# Side-chain changes in an antibody Fv directed at a cysteine hydrolase

The target is a cysteine hydrolase from Pseudomonadota. Its site consists mostly of loops, which mix hydrophobic, polar and charged side chains. Structures and binding effects alike are computed, not measured, and may be mistaken.

Target sequence: MSRRALLVIDVQNDYIDGPFRITYPAVNDSLPKIAAAMDAATAHGIPVVVVQHSSTMDSPIFRPGSHGWENHPTVASRPAQLQIEKKLASALAGTGLDDWLREREIDTLTLVGYMTHNCIDSTARDAAHRGYQVEVLSDATGSLPYAHERGQADGQTLHQTTLTVLHTAFALVLPQAEWQAALEGAPLPARSNVFSANQAALALQLA

Starting Fv: VH: EVKLQESGPSLVKPSQTLSLTCSVTGDSITRDHWSWIRQFPGNRLEYMGFVLYNGSTNYNPSLKSRISITRDTSKNQYYLDLNSVTTEDTAVYYCANLPNDYWGQGTTVTVSS VL: DIELTQSPATLSVTPGNSVSISCRASQSVEYDMYVKSFFWYQQKSHESPRLLIKYVDELDSGIPSRFSGSGSGTDFTLSINSVETEDLAVYFCQQENDYLLTFGGGTKLEIK

Binder residues are labelled HC (heavy chain) or LC (light chain), while unlabelled residues belong to the target. Numbering is sequential along each chain. Each trial modifies the incumbent, the best design so far.

## HC Asp32→Arg + LC Val35→Asn

HC Asp32, in CDR-H1, forms a salt bridge with Arg63 and a backbone hydrogen bond with Gly65. LC Val35, in CDR-L1, rests against Ser59 and Pro60. Relative to the incumbent, these changes make the Fv a poorer predicted binder. No reliable pose emerges. Arginine may repel Arg63, and polar asparagine may suit the proline ring less well.

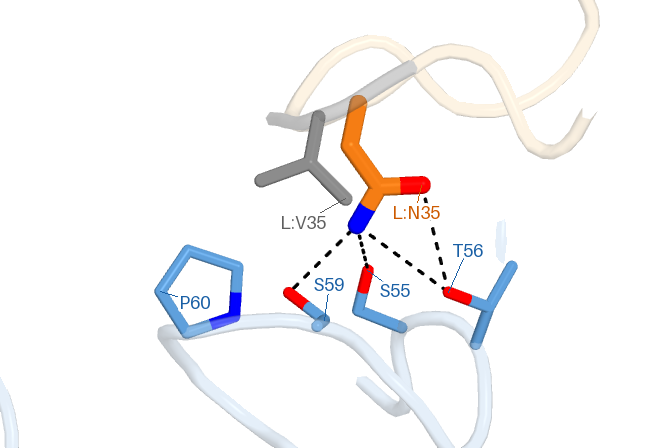
LC Val35→Asn beside Ser59 and Pro60, with the old side chain gray, the new one orange and target residues blue. Here and below, any dashes link polar atoms that lie close in one sampled model; the text follows the consensus of the predictions, so the two can differ.

## LC Tyr99→Lys + LC Leu101→Ser

Both CDR-L3 residues touch Met57, and LC Tyr99 also meets Pro64 and Lys87 and hydrogen-bonds to Glu85. The variant is expected to bind about as well as the incumbent, which stays. The lysine finds no stable partner and the serine only grazes Asp58. New packing by HC Leu52 on Met57 and HC Tyr53 on Pro64 may compensate.

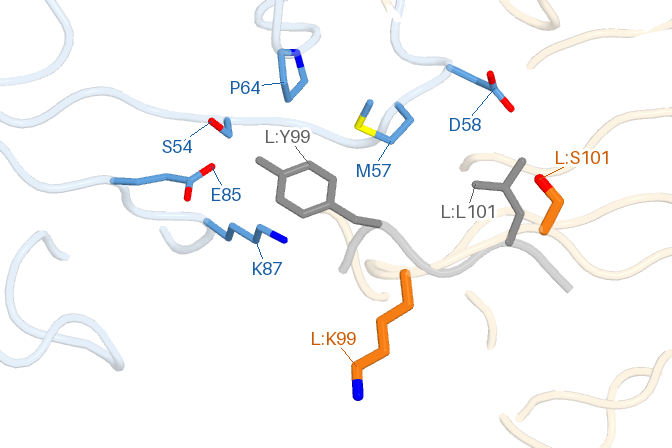
LC Tyr99→Lys + LC Leu101→Ser near Met57, Asp58, Glu85 and Lys87.

## HC Asp32→Ser + LC Asp32→Trp

HC Asp32 pairs with Arg63, while LC Asp32, in CDR-L1, hydrogen-bonds to Ser55 and touches Thr56. The prediction is a worse binder. Its placement is uncertain, but serine cannot form the salt bridge, and tryptophan may crowd the small polar residues opposite.

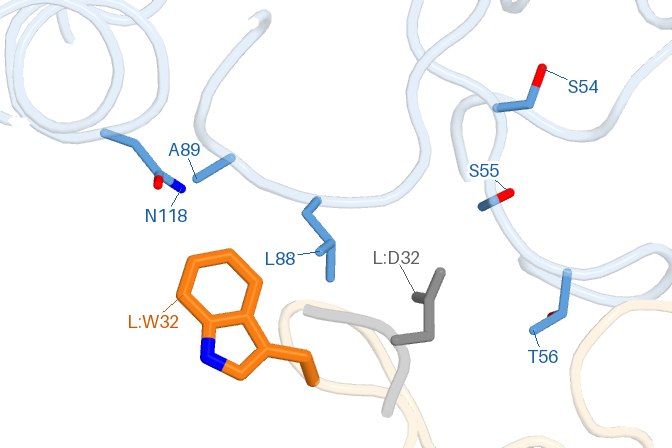
LC Asp32→Trp near Ser55 and Thr56.

## HC Pro99→Arg + LC Asp98→Ala

HC Pro99, in CDR-H3, lies against Arg63, and LC Asp98, in CDR-L3, brushes Lys87. Together the changes make the Fv a poorer predicted binder than the incumbent. No dependable pose results. Adding positive charge near Arg63 and removing negative charge near Lys87 could each be costly.

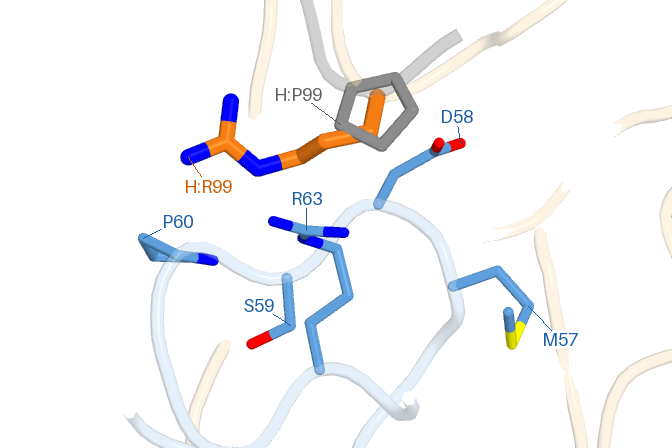
HC Pro99→Arg near Asp58 and Arg63.

## HC Pro99→His + LC Lys36→Ser

HC Pro99 offers Arg63 only packing, and LC Lys36, in CDR-L1, has no lasting target contact. This variant is expected to bind more tightly and becomes the incumbent. HC His99 packs against and hydrogen-bonds to both Asp58 and Arg63, while LC Ser36 remains unengaged. Histidine supplies a polar ring and the backbone NH that proline lacks, a plausible explanation, although the changes are not tested separately.

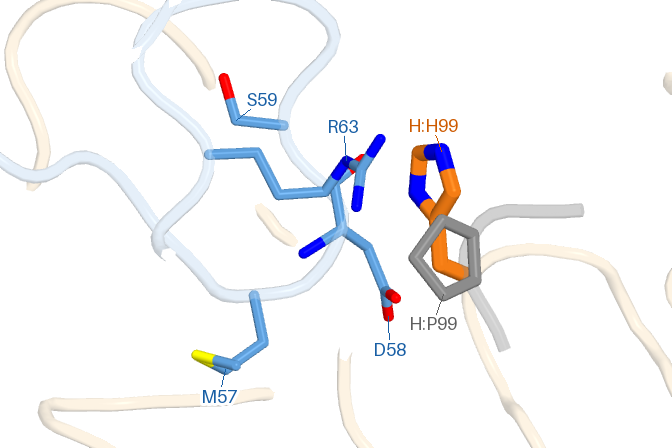
HC Pro99→His near Asp58 and Arg63.

## HC His99→Asp + LC Tyr34→Phe

HC His99 links Asp58 and Arg63. LC Tyr34, in CDR-L1, sits among Phe20, His53, Ile61 and Phe62 and hydrogen-bonds to Tyr15. The prediction is a far worse binder, with no trustworthy pose. Aspartate may repel Asp58, and phenylalanine lacks the hydroxyl for Tyr15; this trial cannot apportion the loss.

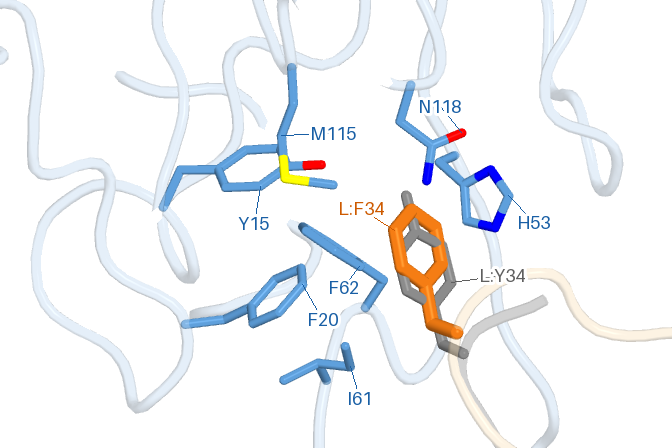
LC Tyr34→Phe among Tyr15, Phe20, His53, Ile61 and Phe62.

## HC Tyr53→Thr + LC Tyr99→Gly

HC Tyr53, in CDR-H2, covers Pro64, Gly65 and Trp69, while LC Tyr99 contacts Met57, Glu85 and Lys87. Relative to the incumbent, the changes lower predicted affinity. Threonine retains only Gly65, and glycine scarcely reaches Lys87. Since LC Tyr99 was replaced earlier without evident cost, lost packing on Pro64 and Trp69 is the likelier cause.

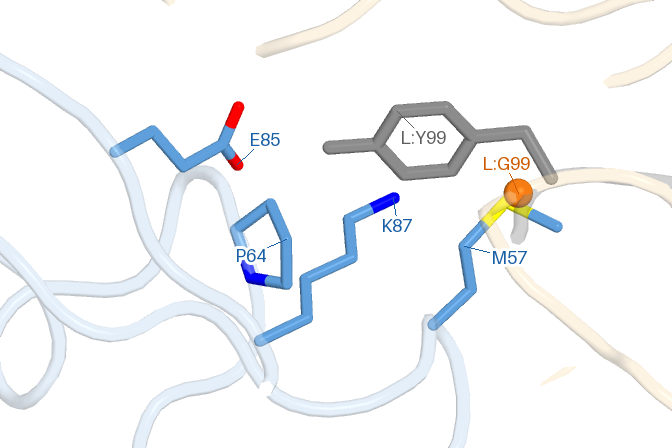
LC Tyr99→Gly near Met57, Glu85 and Lys87.

## HC Leu98→Thr + LC Tyr34→Phe

HC Leu98, in CDR-H3, grazes Asp58, and LC Tyr34 occupies its largely aromatic pocket. The variant is expected to bind more tightly, and both changes are carried forward. HC Thr98 and HC His33 now hydrogen-bond to Asp58, whose carboxylate probably favors a hydroxyl over a hydrocarbon. LC Phe34 loses the bond to Tyr15 but keeps its packing, which points to HC Asp99 as the problem in the earlier pairing.

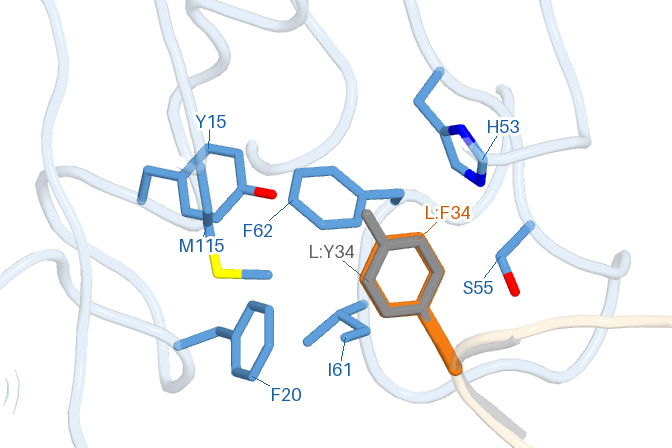
LC Tyr34→Phe with Tyr15, Phe20, His53, Ser55, Ile61 and Phe62.

## HC His33→Phe + HC Phe50→Val

HC His33, in CDR-H1, and HC Phe50, in CDR-H2, both touch Met57, and the histidine also bonds to Asp58. The predicted effect is neutral, so the incumbent stands. Both replacements retain Met57, and HC Phe33 adds Pro64. That packing may offset the lost hydrogen bonds from HC His33 to Asp58 and from LC Tyr99 to Glu85.

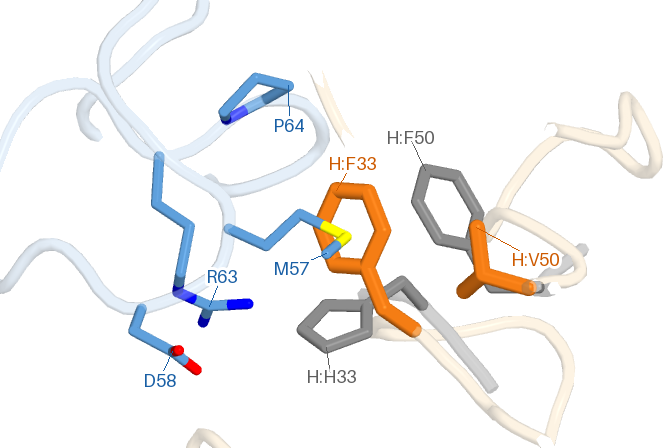
HC His33→Phe + HC Phe50→Val around Met57, Asp58 and Pro64.

## HC Phe50→Val + LC Tyr55→Trp

HC Phe50 contacts Met57. LC Tyr55, in CDR-L2, lies on Pro60 and hydrogen-bonds to the Asp58 backbone. Relative to the incumbent, these changes make a better predicted binder, and both are kept. Valine still reaches Met57, while tryptophan spans Ser59 and Pro60, and LC Glu96 now bonds to the Asp58 backbone. The broader ring may cover this loop better, though its contribution is not isolated.

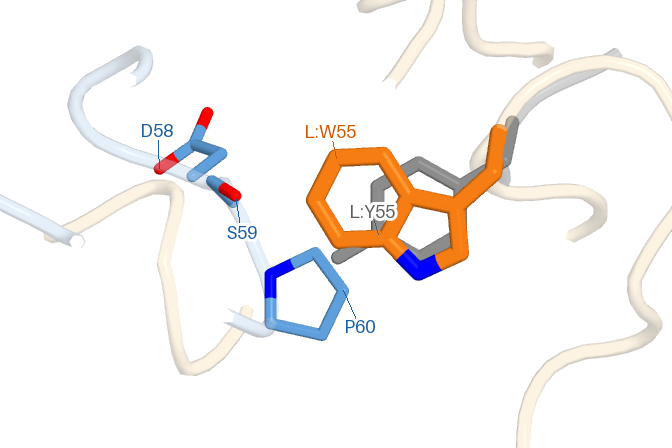
LC Tyr55→Trp beside Asp58, Ser59 and Pro60.

## HC His99→Gly + LC Trp55→Tyr

HC His99 engages Asp58 and Arg63, and LC Trp55 covers Ser59 and Pro60. The variant is expected to bind less tightly than the incumbent. Glycine makes backbone hydrogen bonds to Asp58 and Arg63 but no longer packs against them. Tyrosine keeps the tryptophan's contacts and bonds to the Asp58 backbone, so suspicion falls mainly on the missing histidine ring and the flexibility of glycine.

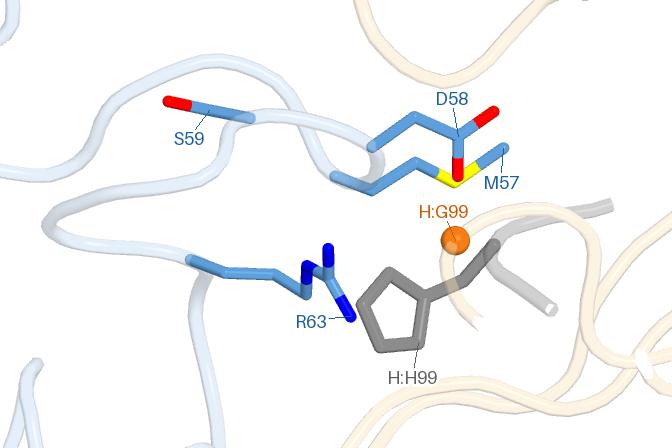
HC His99→Gly near Asp58 and Arg63.

## HC Asp32→Val

HC Asp32 holds the salt bridge to Arg63. With this single change, the prediction is a worse binder. Valine hardly meets Arg63, HC Tyr53 leaves Trp69, and HC Thr98 and HC His99 lose hydrogen bonds to Asp58. The charge pair seems to anchor the heavy-chain loops, consistent with the earlier arginine and serine variants.

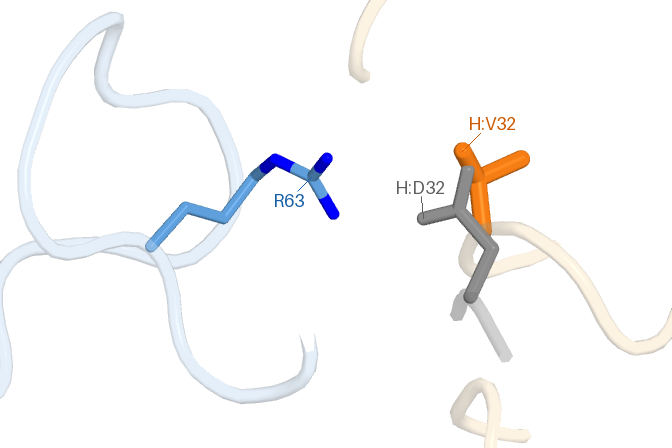
HC Asp32→Val opposite Arg63.

## LC Ser37→Arg

LC Ser37, in CDR-L1, touches and hydrogen-bonds to Thr56. Relative to the incumbent, arginine makes a better predicted binder and is retained. It preserves that bond and extends across Asp58 and Ser59, although LC Asp32 lets go of Ser55. Its reach probably helps, as may a positive charge near Asp58, though no salt bridge appears.

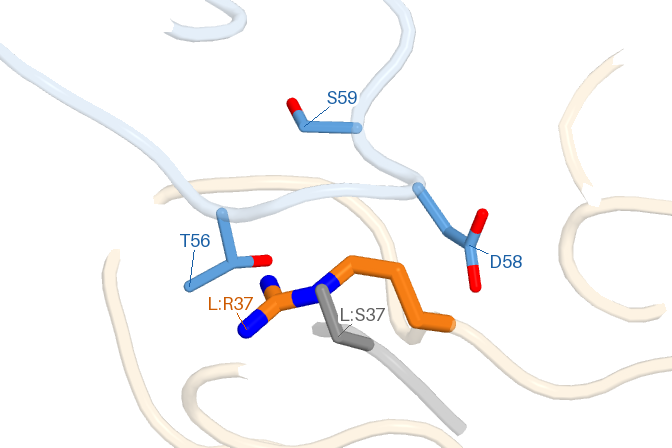
LC Ser37→Arg beside Thr56, Asp58 and Ser59.

## LC Phe34→Lys + LC Glu96→Gly

LC Phe34 nestles against His53, Ser55, Ile61 and Phe62. LC Glu96, in CDR-L3, bonds to Thr56 and packs on Met57 and the like-charged Asp58. The variant is expected to bind far less tightly, and it has no convincing pose. Lysine would put a charge in a largely hydrophobic pocket, while glycine forfeits the glutamate's side-chain contacts. Either could be responsible.

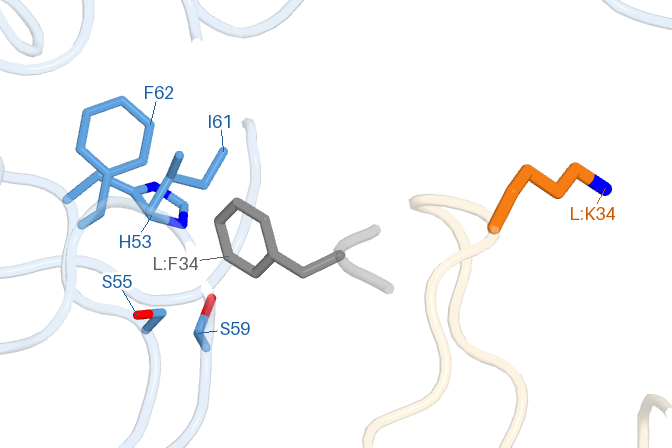
LC Phe34→Lys, overlaid on the incumbent's pose, near His53, Ile61 and Phe62.

## The resulting design

The best design carries HC Phe50→Val + HC Leu98→Thr + HC Pro99→His and LC Tyr34→Phe + LC Lys36→Ser + LC Ser37→Arg + LC Tyr55→Trp. It is predicted to bind far better than the starting Fv, with a confidently modelled interface.

Final Fv: VH: EVKLQESGPSLVKPSQTLSLTCSVTGDSITRDHWSWIRQFPGNRLEYMGVVLYNGSTNYNPSLKSRISITRDTSKNQYYLDLNSVTTEDTAVYYCANTHNDYWGQGTTVTVSS VL: DIELTQSPATLSVTPGNSVSISCRASQSVEYDMFVSRFFWYQQKSHESPRLLIKWVDELDSGIPSRFSGSGSGTDFTLSINSVETEDLAVYFCQQENDYLLTFGGGTKLEIK

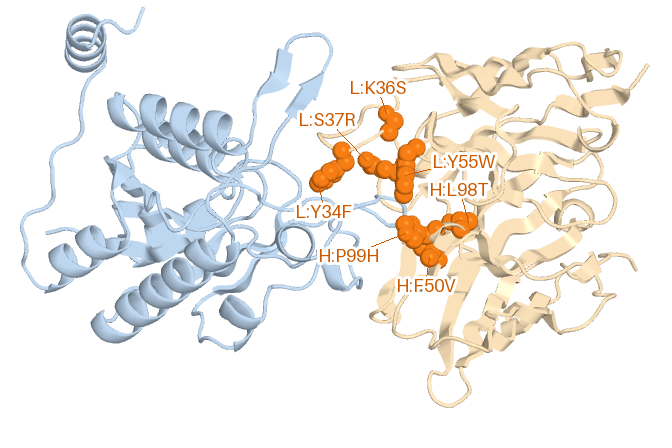
The final complex, with the target pale blue, the binder pale orange and the changed side chains as orange spheres.

The predictions favor a binder that encloses the target loop from Ser55 to Gly65. Arg63 calls for an acidic partner at HC 32, with histidine alongside at HC 99. The Thr56–Ser59 stretch suits hydrogen-bonding side chains, with arginine preferred to serine at LC 37; this and the aspartate at HC 32 are the only preferences tested singly. Aromatic rings suit LC 34 against Ile61 and Phe62, LC 55 over Pro60, and HC 53 beside Pro64 and Trp69. Met57 accepts varied nonpolar neighbors, and LC 99 and LC 101 appear more forgiving.

The predictions argue against removing the charge at HC 32. More tentatively, because these changes came in pairs, they disfavor arginine, aspartate or glycine at HC 99, a small residue at HC 53, and lysine at LC 34 combined with loss of LC Glu96.